The target is an HxlR-type helix-turn-helix domain protein from a Thermoplasmata archaeon.

Target sequence: MKTARALPGSPPCDFEATFELLGQKHVLVILRALLEKSPRRFNELQESVSVNTATLSDRLKRLENLGIIQRRALAVAPRRIEYRLTPMGRDLLKIFRTMMEWRRKYSAGTASRERMSRTRARPSPG

Starting nanobody, numbered sequentially rather than by an antibody scheme: EVQLVESGGGVVQPGGSLRLSCVASRIDVSLTFMAWYRQTPGNQRDWLATISLGGGTSYADSVKGRFTVSRDNAKNTVYLQMNSLRPEDTALYYCRDQVNDYWGQGTLVTVSS

Predicted complex (target, then binder):
């Protein structure tokens, strides 16, 4: 992992590692997939995120190391591994809310969307 | 306390349609991930659909193309529009705040002739 130089008065290194992880490609969409349905198996996440095996494995390991997700090996045959958000991970909903508020504030027509959207269908789902 | 109250269940013939409603109190449905599940006797609750913060939706393969989840933020209500109903859709249907793990009490849907 490439570490950035800490500025004077900066938070501890775990804040910087968290910031770096959340900024990596696929990490936020993996977390969104787990907010949509939890638990999920590896293959379910891979299909939902459209990401190669090595990248997904790396991202999940990093998220697990930070306590954001939990990996559980079920004692069945064949062995099943599931991933779920921890309570710490579920709190990331607050970050997603802020992102949506920011997007809504700066999207075209945000201030008048209530009146205009009442004459049309709901915005397209993703 | 958070409450989720489902309604709109009933008896319908195969091929018919129903719209389920989930009215929430003490949470804002637009600020979380809201989901629908169903359960048949002796089985676990099966995930069906989720509507996200931005209105994006996702569906289980078993209901894609037949079920649509939507939301009316002004009424703090989530809907499940169920079309082309089949006998195997007979179940108790639950609304859930997926993130905070609140469940409604369920509404019964019976698909039979």
């Amino acid at each position: 992992m490439k570490t950035a130089r800490a500025l004077p008065g900066s938070p501890p290194c775990d804040f910087e590692a968290t910031f770096e992880l959340l900024g990596q490609k696929h990490v936020l969409v993996i977390l969104r997939a787990l907010l949509e349905k939890s638990p999920r198996r590896f293959n379910e996440l891979q299909e939902s995120v459209s990401v190669n095996t090595a990248t997904l494995s790396d991202r999940l390991k990093r998220l697990e190391n930070l306590g954001i997700i939990q990996r559980r090996a079920l004692a069945v045959a064949p062995r099943r591994i599931e991933y779920r958000l921890t309570p710490m991970g579920r709190d990331l909903l607050k970050i997603f809310r802020t992102m949506m508020e920011w997007r809504r504030k700066y999207s075209a027509g945000t201030a008048s969307r209530e009146r205009m959207s009442r004459t049309r269908a709901r915005p397209s789902p993703g | 306390e958070v409450q989720l109250v489902e309604s709109g269940g009933g008896v319908v013939q195969p091929g018919g349609s129903l719209r389920l409603s989930c009215v929430a109190s003490r949470i804002d449905v637009s600020l979380t991930f809201m989901a629908w599940y169903r359960q048949t006797p002796g089985n676990q609750r099966d995930w069906l659909a989720t509507i996200s913060l931005g209105g994006g939706t996702s569906y289980a393969d078993s209901v894609k193309g037949r079920f649509t989840v939507s939301r009316d933020n002004a009424k703090n209500t989530v809907y499940l529009q169920m079309n082309s109903l089949r006998p195997e859709d007979t179940a108790l249907y639950y609304c859930r705040d997926q993130v905070n793990d609140y469940w409604g009490q369920g509404t019964l849907v019976t698909v039979s002739s």

Every structure and every effect on binding described here comes from computation, not experiment.

## Variant 1: L31→E + Q98→A

The binder's L31, in CDR1, rests against target R97 and hydrogen-bonds to it through its backbone. Q98, in CDR3, contacts target E36 and bonds to its backbone. How would L31→E + Q98→A change engagement with the target?

Result: Predicted engagement is much weaker, with no reliable docking. Alanine cannot make a side-chain hydrogen bond, which may matter, but either mutation could be responsible.

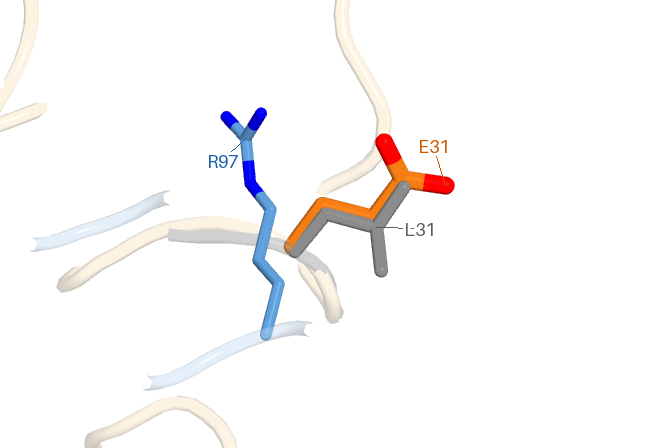
L31→E near target R97, overlaid on the template's pose, with the old side chain gray, the new one orange and target residues blue. The close-ups each come from a single predicted structure, whose polar contacts are dashed; the discussion ignores those that don't recur across predictions.

## Variant 2: L31→D + F33→R + G56→W

Beside the binder's L31, which touches target R97, F33 lies against target L35, E36 and L93. G56, in CDR2, has no consistent partner. How does L31→D + F33→R + G56→W alter recognition?

Result: Predicted recognition worsens sharply, and no dependable pose emerges. Putting a charge against two leucines is a plausible cost, though three simultaneous changes obscure the cause.

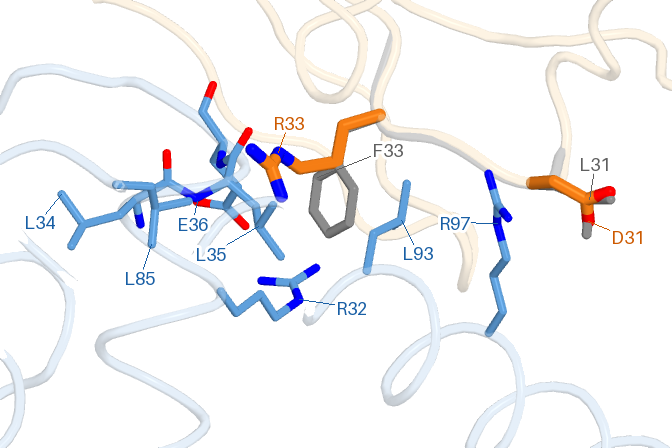
F33→R and L31→D overlaid on the template's pose, near target L35, E36, L93 and R97.

## Variant 3: S58→R + Q98→V

The binder's S58, in CDR2, grazes target E36, while Q98 bonds to that residue's backbone. If S58→R + Q98→V were the only difference from the template, would binding stay the same?

Result: No, it is predicted to fall steeply, leaving the pose uncertain. Valine gives up the polar amide and arginine may crowd the site; either could do harm.

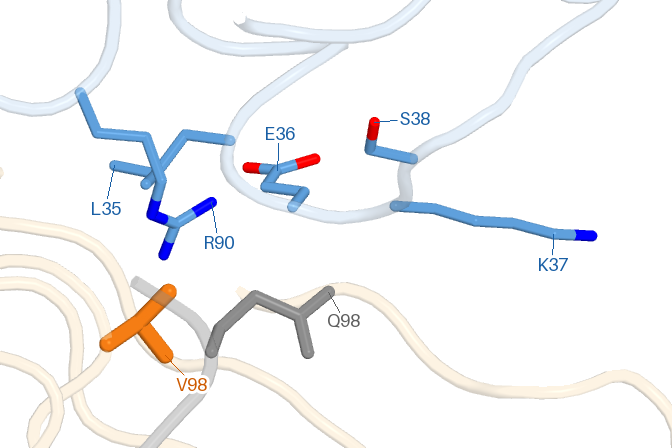
Q98→V beside target L35, E36, K37, S38 and R90.

## Variant 4: T50→S + G54→L

In the binder's CDR2, T50 touches target E36 and bonds to its backbone, and G54 brushes target M100. Does T50→S + G54→L compromise binding?

Result: Yes, severely in the prediction, which finds no convincing complex. Serine keeps the hydroxyl but loses a methyl group, while leucine adds bulk where the loop may need glycine's small size or flexibility.

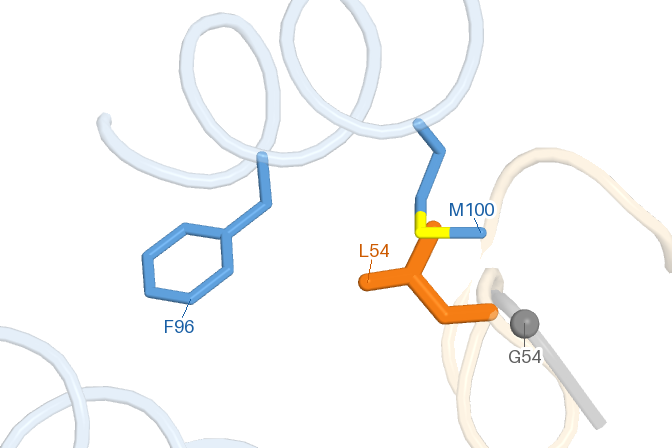
G54→L overlaid on the template's pose, near target F96 and M100.

## Variant 5: L53→T + T57→F

The binder's L53, in CDR2, nestles among target L93, F96, R97 and M100, with its backbone bonded to R104. T57 makes no lasting contact. Does L53→T + T57→F impair binding?

Result: Yes, predicted binding is badly impaired, and the binder has no clear placement. Threonine may be too short to cover this largely hydrophobic patch, although the added phenylalanine cannot be ruled out.

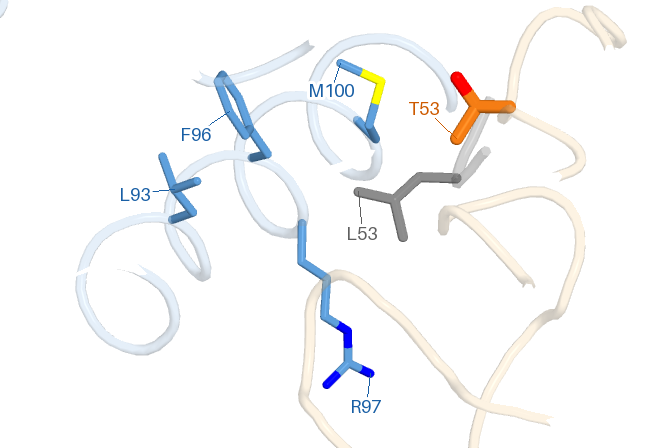
L53→T among target L93, F96, R97 and M100.

## Variant 6: S52→L + L53→D

The binder's S52 only skims target R32, while L53 covers the patch around target F96 and M100. How would S52→L + L53→D change engagement?

Result: Predicted engagement is about the same, so the template stays. The binder shifts: L52 meets target E36, and D53 touches M100 and forms salt bridges with R32 and R103. The binder's L31 trades target R97 for M100 and R104. The new charge pairs may offset the lost packing.

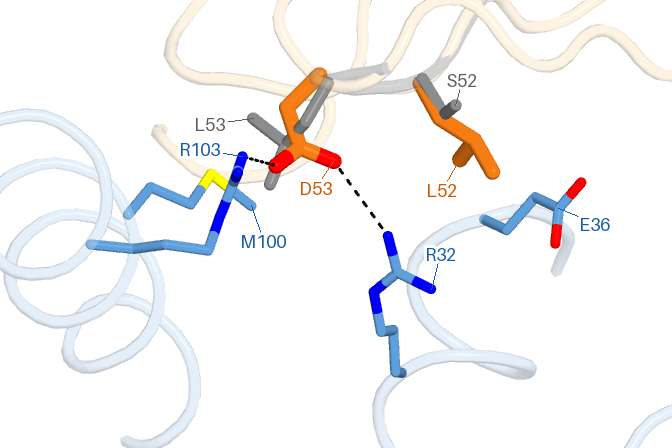
L53→D and S52→L near target R32, E36, M100 and R103, with the old binder overlaid on the new pose.

## Variant 7: L53→R

The binder's L53 sits against target L93, F96, R97 and M100. How does L53→R alone alter recognition?

Result: Recognition is predicted to be far worse, with no trustworthy pose. Arginine probably suits neither the hydrophobic patch nor the target arginines around it, which aspartate could pair with in variant 6.

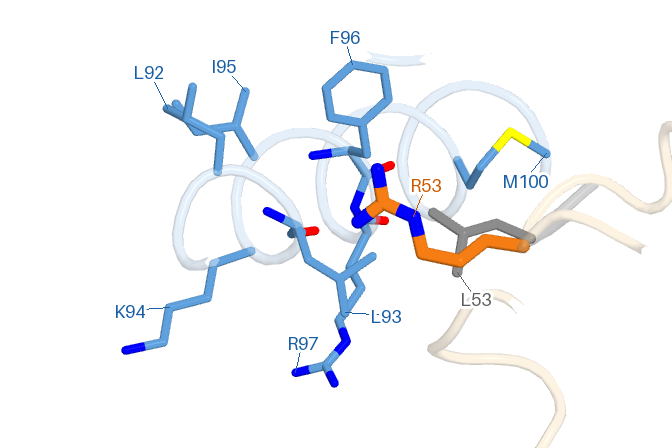
L53→R overlaid on the template's pose, beside target L93, F96, R97 and M100.

## Variant 8: V99→M

The binder's V99, in CDR3, contacts target L35, R90 and L93. If V99→M were the only difference, would binding stay the same?

Result: No, predicted binding increases, and this becomes the template. M99 keeps the L35 contact and the pose shifts, letting the binder's framework residues Y37 and W47 bond to the backbone of target S38 and E36, respectively. The longer, flexible side chain may allow better seating, even though binder F33 leaves target L93 and binder R96 approaches the like-charged target R90.

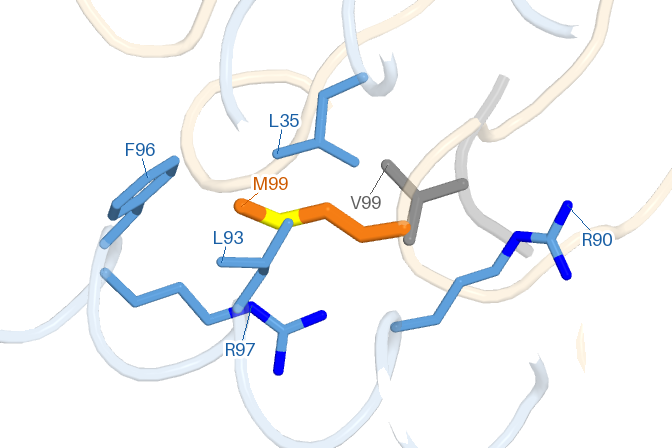
V99→M with target L35, R90, L93, F96 and R97.

## Variant 9: S58→G

The binder's S58 makes only slight contact with target E36. Does S58→G compromise binding relative to the new template?

Result: Yes, predicted binding drops heavily and the pose becomes unreliable. So light a contact hardly explains this. The hydroxyl may matter more than it appears, or glycine may loosen the backbone.

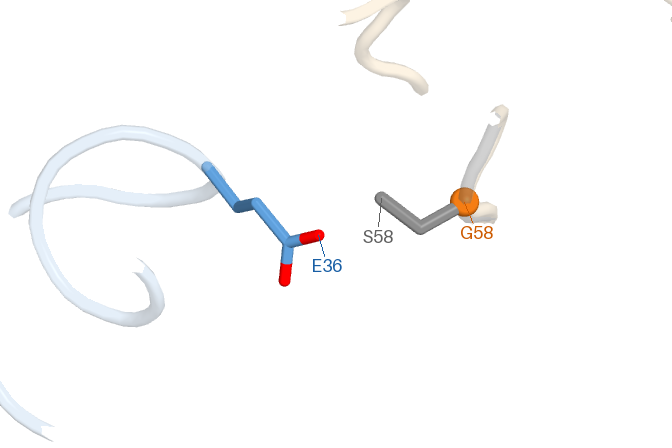
S58→G overlaid on the template's pose, next to target E36.

## Variant 10: N100→W

The binder's N100, in CDR3, hydrogen-bonds to target K94. Does N100→W impair binding?

Result: Yes, the predicted loss is large, with no settled docking. A bulky aromatic ring is probably a poor substitute for a small polar group on this charged stretch of target helix.

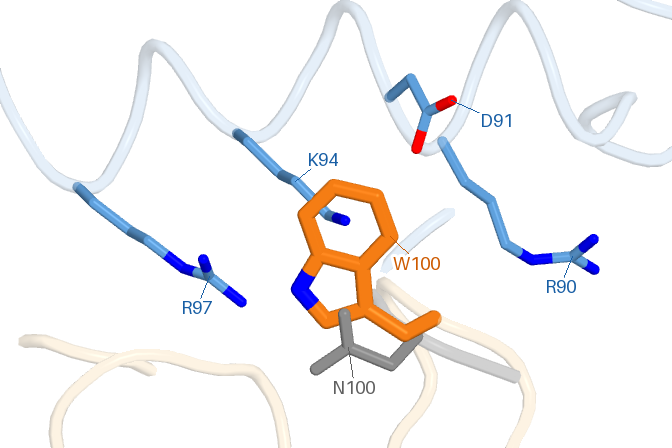
N100→W overlaid on the template's pose, near target R90, D91, K94 and R97.

## Variant 11: G54→W + S58→R

The binder's G54 and S58 lightly touch target M100 and E36, respectively. How would G54→W + S58→R change engagement?

Result: Predicted engagement weakens greatly, and no credible pose is found. Both positions may be short of room, as variants 3 and 4 also suggest, but neither enlargement is tested alone.

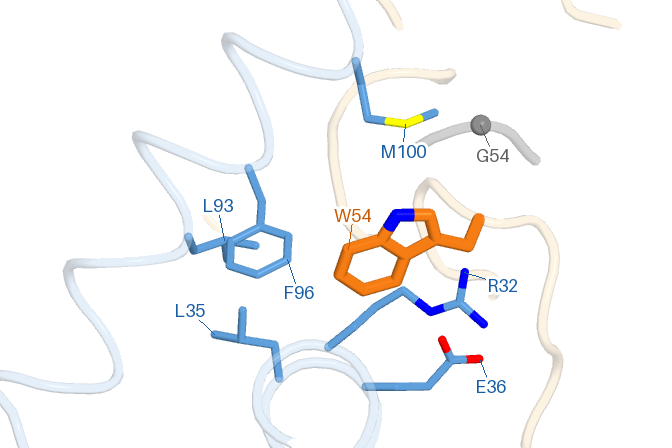
G54→W with target R32, L35, E36, L93, F96 and M100.

## Variant 12: L53→M + Q98→N

The binder's L53 now lies on target F96, R97 and M100. Q98 touches target L35, bonds to the backbone of L35 and E36, and uses its own backbone to bond to R90. How does L53→M + Q98→N alter recognition?

Result: Predicted recognition improves, and both mutations join the template. M53 keeps leucine's contacts, and N98 keeps the hydrogen bonds without packing against L35. In CDR1, S30 gains a bond to target R104, and L31 reaches target M100 and E101 but loses its bond to R97. Bonds to target S38 also disappear. The pair may subtly reseat the loops, with neither mutation clearly responsible.

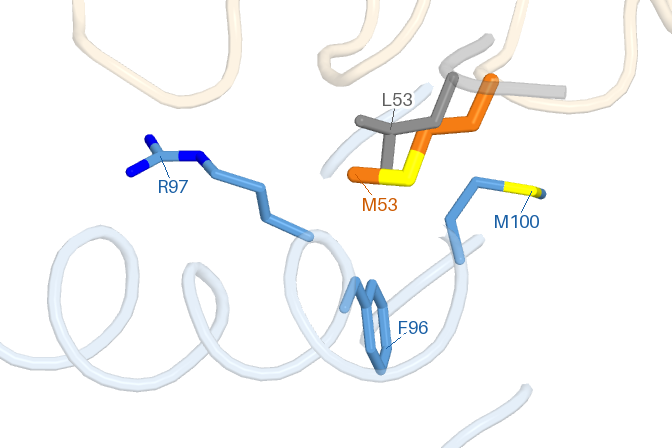
L53→M against target F96, R97 and M100.

## Variant 13: L31→Y

The binder's L31 now touches target R97, M100 and E101. If L31→Y were the only difference, would binding stay the same?

Result: Yes, predicted binding is about equal, and the template keeps leucine. Y31 holds those contacts, reaches target R104 and restores the backbone bond to R97. Extra contact here apparently adds little.

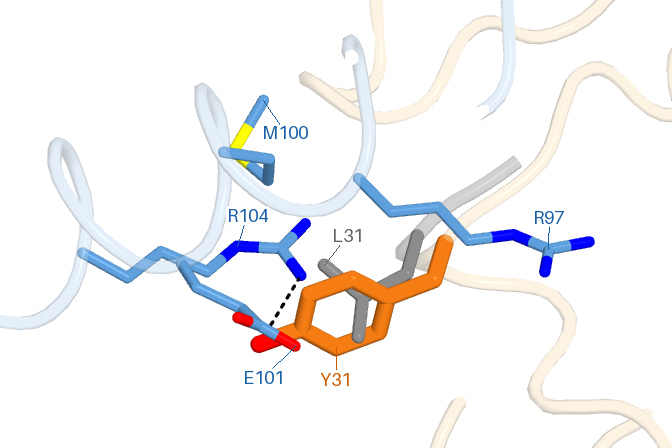
L31→Y beside target R97, M100, E101 and R104.

## Variant 14: L31→Y + S52→D + N100→D

The binder's L31 lies on target R97, M100 and E101, S52 has no stable partner, and N100 now bonds to target R97. Does L31→Y + S52→D + N100→D compromise binding?

Result: No, it is a predicted improvement, and all three carry forward. Y31 sits as in variant 13, D52 forms a salt bridge with target R32, and D100 bridges to target K94 and R97. Since tyrosine alone changes little, the gain probably comes from one or both aspartates complementing this positively charged surface.

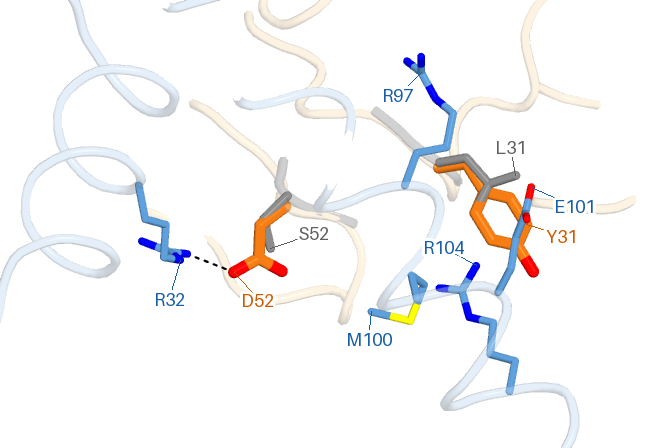
L31→Y and S52→D with target R32, R97, M100, E101 and R104.

## Variant 15: M53→D + D100→W

The binder's M53 covers target F96, R97 and M100, and its D100 pairs with target K94 and R97. Does M53→D + D100→W impair binding?

Result: Yes, predicted binding is far poorer, with no reliable pose. Tryptophan cannot keep the salt bridges and is already costly in variant 10. Aspartate at 53 may add to the loss, though it is tolerated alongside L52 in variant 6.

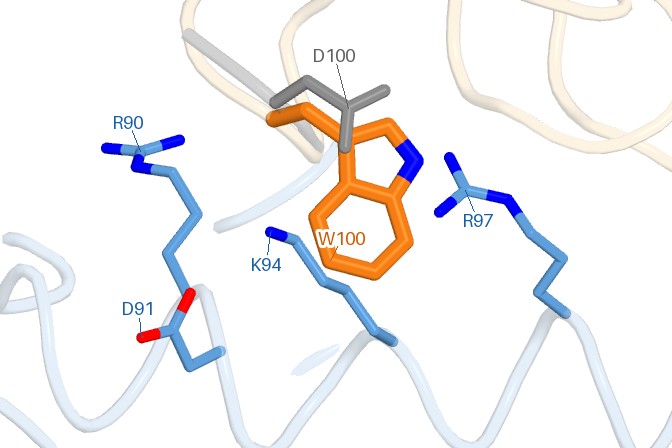
D100→W overlaid on the template's pose, near target R90, D91, K94 and R97.

## Variant 16: Y31→Q

The binder's Y31 spans target R97, M100, E101 and R104, with its backbone bonded to R97. How would Y31→Q change engagement?

Result: Predicted engagement is essentially unchanged, and tyrosine stays. Q31 keeps only the backbone bond. Binder S30 loses a bond to target R104, while binder M99 gains contact with target F96 and R97. The ring seems dispensable.

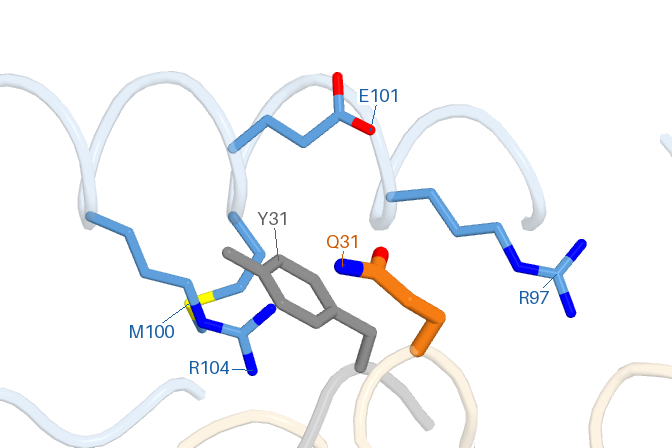
Y31→Q beside target R97, M100, E101 and R104.

## Variant 17: M53→I + M99→Q

The binder's M53 rests on target F96, R97 and M100, and M99 on target L35 and K94. How does M53→I + M99→Q alter recognition?

Result: Predicted recognition is much worse. I53 keeps the same partners, Q99 touches L35 and bonds to the backbone of target R90 and L93, and binder D101 gains a salt bridge to R90. However, the binder loses links from S30 to target R104, Y31 to target M100 and N98 to target R90. A branched residue at 53 or a polar one at 99 may fit poorly, but the contacts do not explain so large a drop.

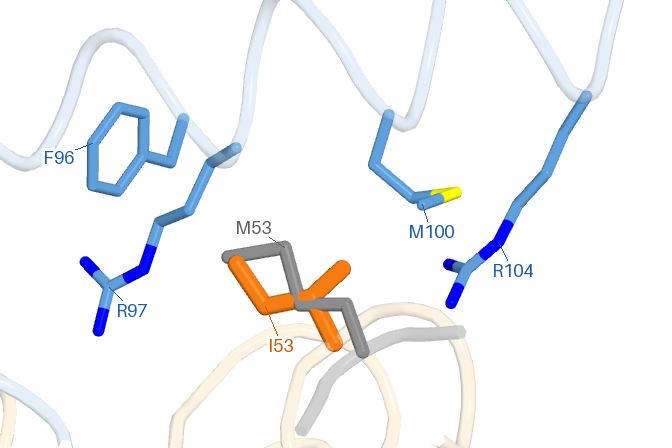
M53→I with target F96, R97, M100 and R104.

## Variant 18: Y31→E

The binder's Y31 lies along target R97, M100, E101 and R104. If Y31→E were the only difference, would binding stay the same?

Result: Yes, predicted binding is about the same, and the template stands. Like glutamine, E31 keeps only the backbone bond to R97, suggesting that the side chain matters little here. This makes Q98→A the likelier culprit in variant 1, although that template was different.

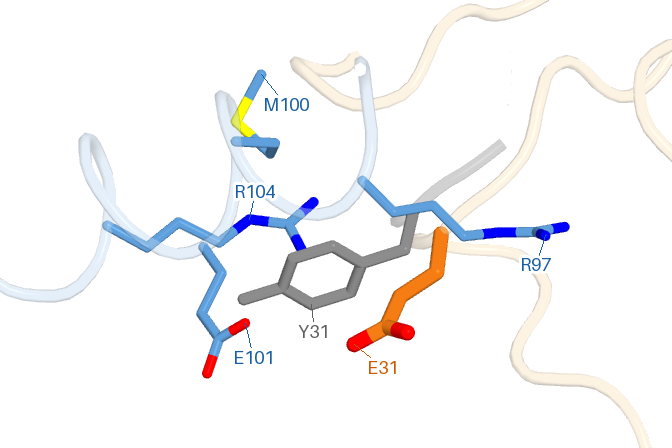
Y31→E beside target R97, M100, E101 and R104.

## What this target wants from a binder

The best design is variant 14, carrying L31→Y + S52→D + L53→M + Q98→N + V99→M + N100→D. It is predicted to bind far better than the start, with a confidently modelled interface.

Final sequence: EVQLVESGGGVVQPGGSLRLSCVASRIDVSYTFMAWYRQTPGNQRDWLATIDMGGGTSYADSVKGRFTVSRDNAKNTVYLQMNSLRPEDTALYYCRDNMDDYWGQGTLVTVSS

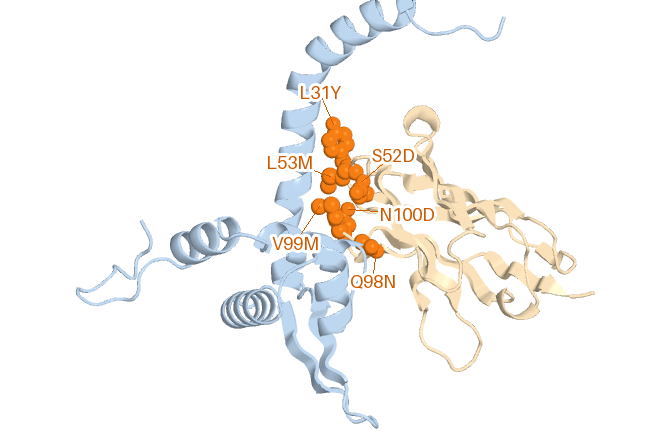
The final complex, with the target pale blue, the binder pale orange and side chains that differ from the start as orange spheres.

The predictions favor hydrophobic contacts bordered by acidic groups. Methionine at binder position 53 covers target F96, R97 and M100, methionine at 99 meets L35 and K94, and the binder's F33 lies on R32, L35 and E36. Aspartates at 52 and 100, introduced together, pair with target R32 and with K94 and R97, respectively.

They also favor hydrogen bonds to the target's backbone at L35 and E36, supplied by the binder's N98, T50 and W47. Binder S58 is worth keeping, and bonds to target E36 in the final model. Position 31 is permissive in the later templates, where leucine, glutamine and glutamate each fare about as well as tyrosine.

The clearest changes to avoid, each predicted to be very costly alone, are arginine at binder position 53, glycine at 58 and tryptophan at 100. Bulk at 54, arginine at 33 or 58, nonpolar residues at 98 and glutamine at 99 also look unfavorable, but only in combination with other mutations.